# Fitting a helical minibinder to a Pseudomonas PAAR protein

An aspartate sits on a loop right beside a methionine, offering a negative charge next to a greasy side chain. It belongs to our target, a zinc-binding Pro-Ala-Ala-Arg (PAAR) domain-containing protein involved in type VI secretion in Pseudomonas.

The target sequence: MTYVVREGDSTTTGGVVLSASGSHMWEDRRLARMGDPVWCELCAQVGFIAQGNPTFIDELVAVATHGQAVRCGCADGTHHLIASQDQLQADMEATIDIPKDMAEKARKRAKHMTRARRKSHEPLA

The starting binder, 84 residues long: SLEELKAEVLSIIKEFSRLIEKAEKHSKSEEVKEAARLLKHAEKELAKEAKKAMKSGDEEKLRILRRILMRNYRELKEFIRENQ

Predicted complex (target, then binder):
Amino acid sequence: MTYVVREGDSTTTGGVVLSASGSHMWEDRRLARMGDPVWCELCAQVGFIAQGNPTFIDELVAVATHGQAVRCGCADGTHHLIASQDQLQADMEATIDIPKDMAEKARKRAKHMTRARRKSHEPLA
Amino acid sequence: SLEELKAEVLSIIKEFSRLIEKAEKHSKSEEVKEAARLLKHAEKELAKEAKKAMKSGDEEKLRILRRILMRNYRELKEFIRENQ
């Protein structure tokens, strides 16, 4: 499917797109792109969008479309994006994997966000 | 014609690849280098799809891919100009 994924969209592990970096909005939500952080409910970690659609490049980063993968603490193939809208689409079904250097930056951001989220839920001792 | 369309798409792929390589290896801007590395992944996948469309004679798909490749090429070229 070619439906564009946005900030706040759900995922197959009960997660959610936490922040979207796209330069555009569709119906008041930003378009999600490769590297954007995603909460994974199943493994209780922040992961990142690990794939994008090369037929929709937004300010030099591929936009994410329905069914593309999230990398988190779960096994590969477990975590996928679920688009919440069916009007805005990429030109065709196509997928690229996130480049290694971009993935490393996304992983570091996600690790920091996971740690921050866990601190905000810890009780005061 | 289909043969003219194929030749045009191959030319765009060649020029886009050359621009990506130049940007990745020779730009003084780290932002340009990063953009080039990302678009290298995109260009490889789009070129693969274009070659499949050429082999199957899918003229409509090839026209779509021509538009996408040209747009991405122009966007990288503009980004380089703005960030040199």

That aspartate is the target's Asp91, part of a site made mostly of loops, which the binder meets with its second and third helices. Every structure and binding outcome here is computed, and none has been measured. Each design is compared with the parent, meaning the best design so far.

## 1. I64L+R71T

Binder Ile64 rests against target Asp91, while Arg71 forms a salt bridge with that aspartate and a hydrogen bond to the backbone of target Thr55. Is I64L+R71T harmful or helpful?

Neither, apparently: predicted binding is about the same, and the parent stays. Leu64 still touches Asp91, but Thr71 has no lasting contact. Binder Leu46 picks up Thr55, which may offset the loss.

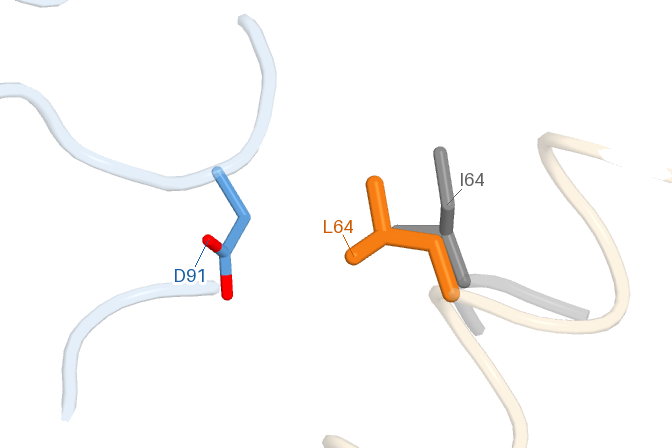
I64L beside target Asp91, with the old side chain in gray, the new one in orange and the target in blue. Here and below, any dashes link polar atoms that lie close in one sampled model; the description keeps to bonds found in a majority of the models.

## 2. S17G+I68V

Binder Ser17, on the first helix, makes no stable contact with the target, and Ile68 lies against target Thr55 and Asp91. What should S17G+I68V do to complex formation?

The prediction favors it, and this becomes the parent. Gly17 stays out of the interface, Val68 keeps both neighbors, and binder Asn72 gains a hydrogen bond to the backbone of target Pro54. The smaller valine may let the helix settle closer, though the two substitutions cannot be separated.

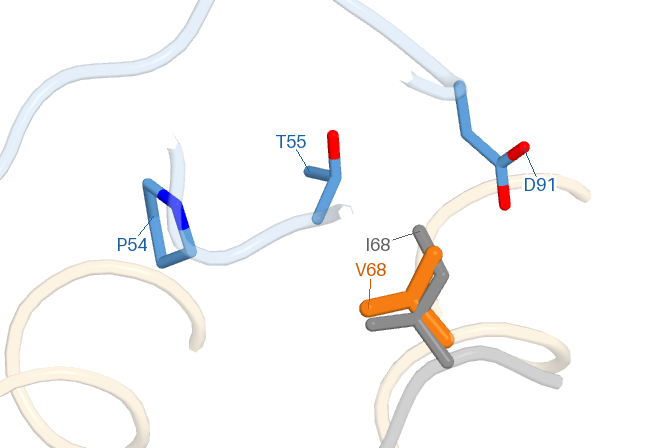
I68V with target Pro54, Thr55 and Asp91.

## 3. L46V+V68K

Binder Leu46 sits against target Pro54, and Val68 against target Thr55 and Asp91. True or false: L46V+V68K would favor binding?

False; predicted binding weakens. Val46 keeps Pro54, and Lys68 bonds to both Asp91 and the Thr55 backbone. However, binder Arg67 loses its Asp91 salt bridge and Arg71 its Thr55 hydrogen bond. The lysine seems to compete for partners that were already taken.

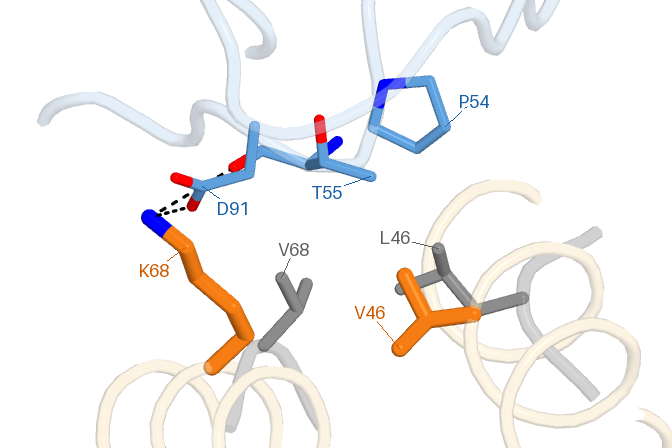
V68K and L46V with target Pro54, Thr55 and Asp91.

## 4. L46A+R67Y

Binder Leu46 covers target Pro54, and Arg67 pairs with target Asp91. Can L46A+R67Y out-bind the parent?

No, it is predicted to fall far short. The complex cannot be modelled reliably, so there are no new contacts to read. Giving up a hydrophobic contact and a salt bridge together may simply cost too much.

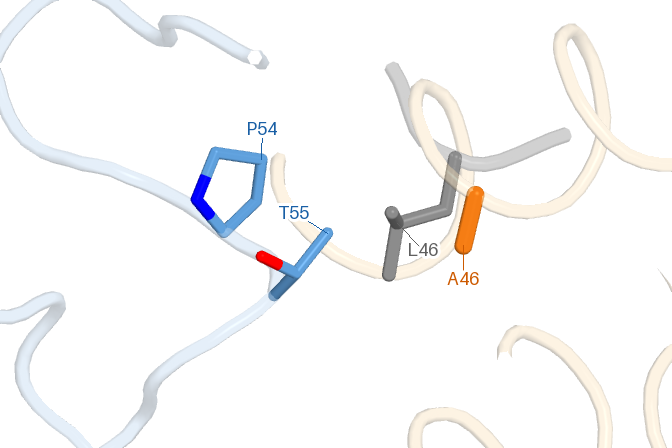
L46A near target Pro54 and Thr55.

## 5. R71H+F79E

Binder Arg71 links target Thr55 and Asp91, while Phe79 leans on target Leu60. What's the verdict on R71H+F79E?

Unfavorable, with weaker predicted binding. His71 only grazes target Ile57, and Glu79 puts a charge against Leu60. Binder Arg37 also loses its salt bridge to target Asp101, and Asn72 its backbone hydrogen bond. Since design 1 tolerated losing Arg71, suspicion leans toward the glutamate.

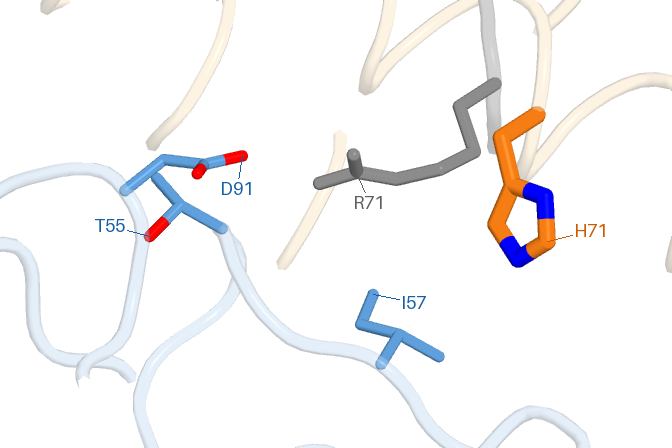
R71H with target Thr55, Ile57 and Asp91.

## 6. E34A+L65F

Binder Glu34 forms a salt bridge with target Lys105, and Leu65 nestles against target Met92. Is E34A+L65F harmful or helpful?

Harmful, the prediction suggests. Ala34 has no persistent partner. Phe65 still meets Met92, but binder Glu49 loses that methionine and Ile64 loses Asp91, so the larger ring may be crowding its neighbors out.

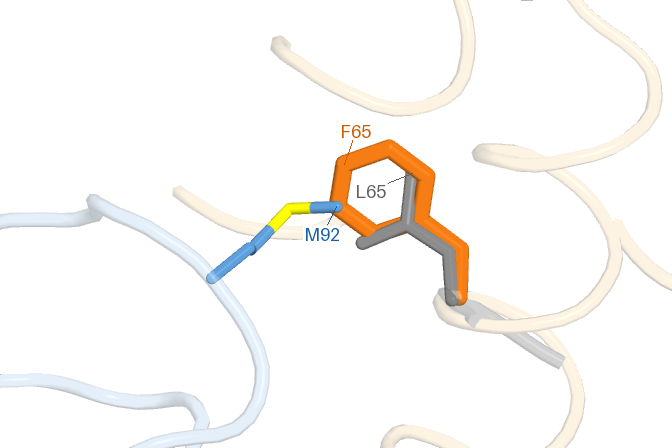
L65F beside target Met92.

## 7. R37K+I64R

Binder Arg37 pairs with target Asp101, and Ile64 lies across target Asp91 and Met92. How should R37K+I64R affect complex formation?

It is predicted to be strongly disfavored. Lys37 preserves the salt bridge, but Arg64 hardly reaches either of the isoleucine's partners, and binder Glu49 loses Met92. Despite the nearby negative charge, position 64 probably suits a compact hydrophobic side chain.

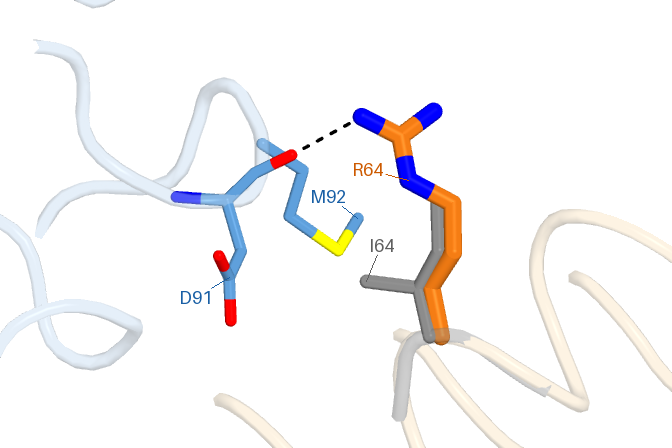
I64R with target Asp91 and Met92.

## 8. L65F+E75D

Binder Leu65 contacts target Met92. Glu75 rests on target Leu60 and hydrogen-bonds to the backbone there and at target Glu59. True or false: L65F+E75D would favor binding?

False; computed binding is much weaker. The shorter Asp75 loses the hydrogen bonds and just brushes Leu60. Phe65 keeps Met92, but binder Glu49 loses it, as in design 6, which again hints at crowding.

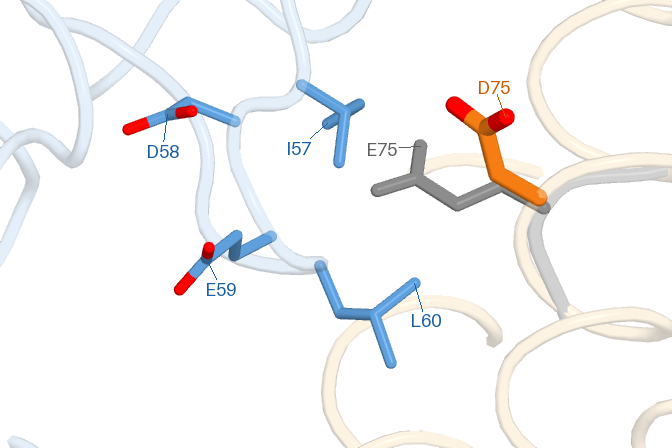
E75D alongside target Ile57, Asp58, Glu59 and Leu60.

## 9. L46F+N72I

Binder Leu46 touches target Pro54, while Asn72 hydrogen-bonds to that proline's backbone and contacts target Ile57. Can L46F+N72I out-bind the parent?

No, it trails badly in the prediction. Phe46 keeps Pro54 and Ile72 keeps Ile57, but an isoleucine side chain cannot form a hydrogen bond. Binder Arg71 also lets go of the Thr55 backbone, and Glu45 of target Ile96. Extra hydrophobic bulk appears a poor trade for these contacts.

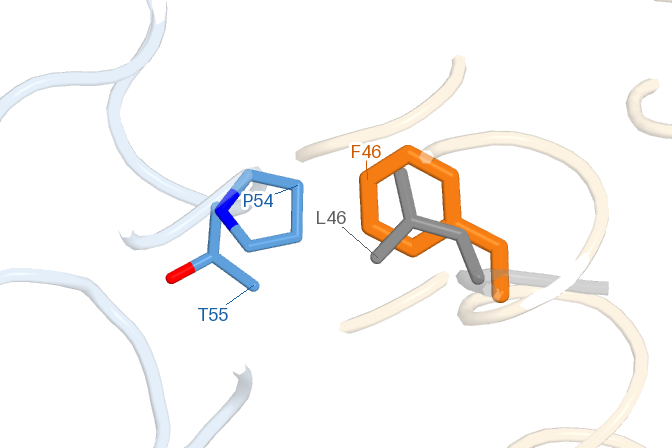
L46F near target Pro54 and Thr55.

## 10. E34S+E75D

Binder Glu34 pairs with target Lys105, and Glu75 holds the backbone of target Glu59 and Leu60. What's the verdict on E34S+E75D?

Favorable: predicted binding improves, and this is the new parent. Ser34 only skims target Asp101, and Asp75 skims Ile57 and Leu60, so their own contacts do not explain the gain. Binder His41, however, acquires a hydrogen bond to the backbone of target Asp97, perhaps through a small shift in pose. E75D also appeared in design 8, so its companion substitution evidently matters.

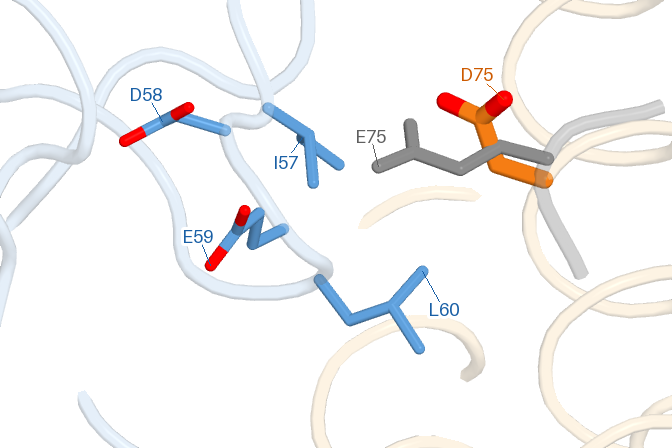
E75D with target Ile57, Asp58, Glu59 and Leu60.

## 11. A35M+K51R

Binder Ala35 tucks against target Leu60, and Lys51 has no regular partner on the target. Is A35M+K51R harmful or helpful?

Very harmful, by the prediction. Met35 still touches Leu60 and Arg51 remains free, so the contacts offer no explanation. One possibility is that methionine is too large for the space alanine filled.

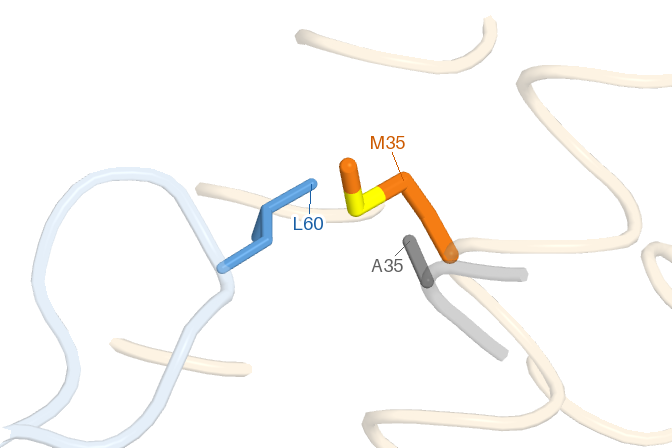
A35M beside target Leu60.

## 12. V68I+N72L

Binder Val68 contacts target Thr55 and Asp91, and Asn72 bonds to the backbone of target Pro54. What should V68I+N72L do to complex formation?

It is predicted to be disfavored. Ile68 keeps the same neighbors, while Leu72 trades the hydrogen bond for contact with target Ile57. On the second helix, Ala35 loses target Leu60, Leu38 loses target Val61 and His41 loses its hydrogen bond. The altered third helix may be reseating the whole binder.

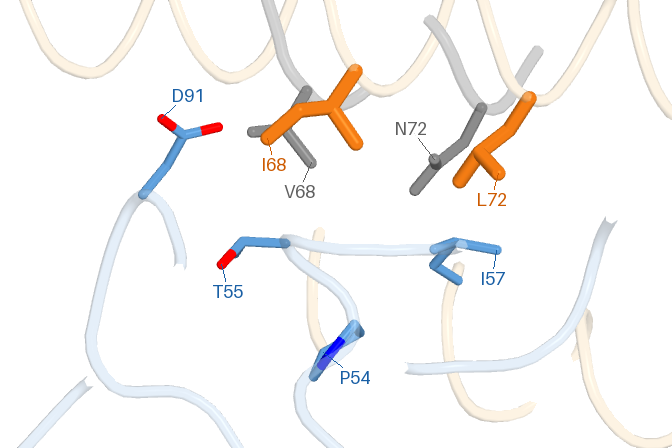
V68I and N72L with target Pro54, Thr55, Ile57 and Asp91.

## 13. S34R+L38Y

Binder Ser34 lightly touches target Asp101, and Leu38 fits against target Val61 and Met102. True or false: S34R+L38Y would favor binding?

False; it is expected to weaken binding. Arg34 forms no salt bridge with Asp101. Tyr38 adds target Pro99 to its neighbors, but binder Ala35 loses Leu60 and Asn72 loses its hydrogen bond. The larger side chains may displace more than they add.

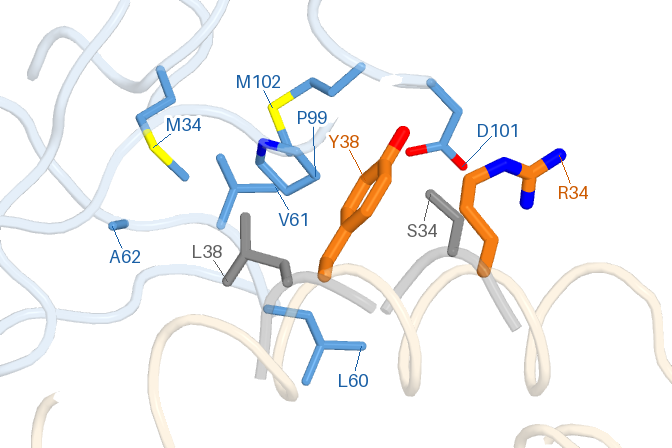
L38Y and S34R with target Met34, Leu60, Val61, Ala62, Pro99, Asp101 and Met102.

## 14. L39H+A42I

Binder Leu39 contacts target Ile57, while Ala42 sits just within reach of target Pro54, Ile57 and Ile96. Can L39H+A42I out-bind the parent?

No, the prediction is roughly a tie, and the parent stays. Ile42 makes firmer contact with those same residues, and His39 shifts to target Leu60. Binder Ala35 loses Leu60 and Ile64 loses Asp91, so gains and losses may cancel.

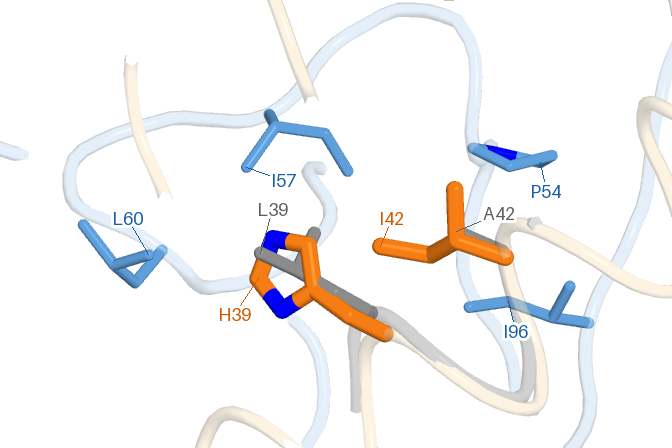
A42I and L39H with target Pro54, Ile57, Leu60 and Ile96.

## 15. A42I+E49L

Binder Ala42 faintly contacts target Pro54, Ile57 and Ile96, and Glu49 lies along target Met92. What's the verdict on A42I+E49L?

Unfavorable, with far weaker predicted binding. Ile42 meets Ile57 and Ile96, while Leu49 leaves Met92 and only grazes target Ala94. Binder Arg71 and Asn72 both lose their backbone hydrogen bonds. A42I was tolerated in design 14, which points toward E49L, although L39H may have helped there.

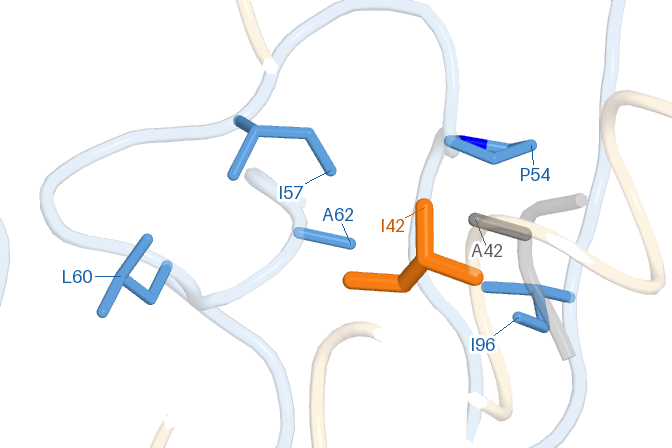
A42I with target Pro54, Ile57, Leu60, Ala62 and Ile96.

## 16. R37H+L46M

Binder Arg37 forms a salt bridge with target Asp101, and Leu46 rests on target Pro54. Is R37H+L46M harmful or helpful?

Strongly harmful, according to the prediction. His37, shorter and mostly uncharged, scarcely reaches Asp101, and Met46 scarcely touches Pro54. Binder Leu38 loses target Met102, and His41 loses target Ile96 and Asp97. The second helix seems to loosen along its length.

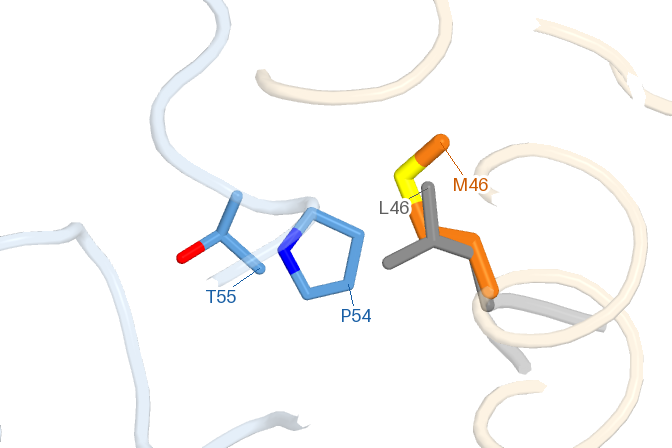
L46M near target Pro54 and Thr55.

## 17. H41L+D75F

Binder His41 lies against target Ile96 and Pro99 and hydrogen-bonds to the Asp97 backbone, while Asp75 brushes target Ile57 and Leu60. How should H41L+D75F affect complex formation?

It is predicted to be heavily disfavored. Leu41 keeps the hydrophobic contacts but cannot make the hydrogen bond. Phe75 settles against target Glu59 and Leu60, while binder Asn72 loses its bond to Pro54. The added packing apparently does not repay these polar losses.

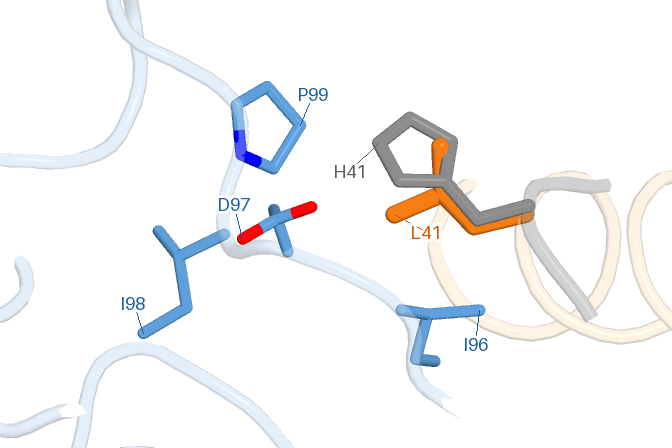
H41L with target Ile96, Asp97, Ile98 and Pro99.

## What this target wants

The best design overall is design 10, which carries S17G+E34S+I68V+E75D. It is predicted to bind far better than the start, with a confidently modelled interface.

Its sequence: SLEELKAEVLSIIKEFGRLIEKAEKHSKSEEVKSAARLLKHAEKELAKEAKKAMKSGDEEKLRILRRVLMRNYRDLKEFIRENQ

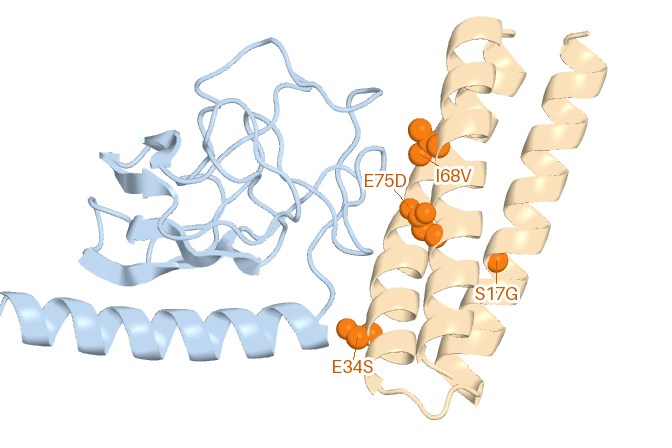
The final complex, with the target in pale blue, the binder in pale orange and the side chains that differ from the start as orange spheres.

Because substitutions came in pairs, lessons about single positions are inferences. The predictions favor modestly sized hydrophobic side chains on the binder: Leu46 on target Pro54, Leu38 on target Val61 and Met102, Ile64 and Leu65 around target Met92, and Val68 by target Thr55 and Asp91. Every design that replaced Leu46 fared worse. Binder Ala35 and Phe79 flank target Leu60, and Glu49 appears worth keeping against Met92.

They also favor polar side chains that reach the backbone of the target's loops, especially binder His41 to Asp97 and Asn72 to Pro54. Binder Arg37 and Arg67 supply positive charge for target Asp101 and Asp91. Arg71 links Asp91 to Thr55, though one design tolerated its loss. Short polar residues serve together at binder positions 34 and 75.

The predictions argue against aromatic bulk at binder positions 38, 46 and 65, positive charge at 64 or 68, and hydrophobic replacements at 41 or 72. On this target, a new contact often seems to come at the price of an existing one.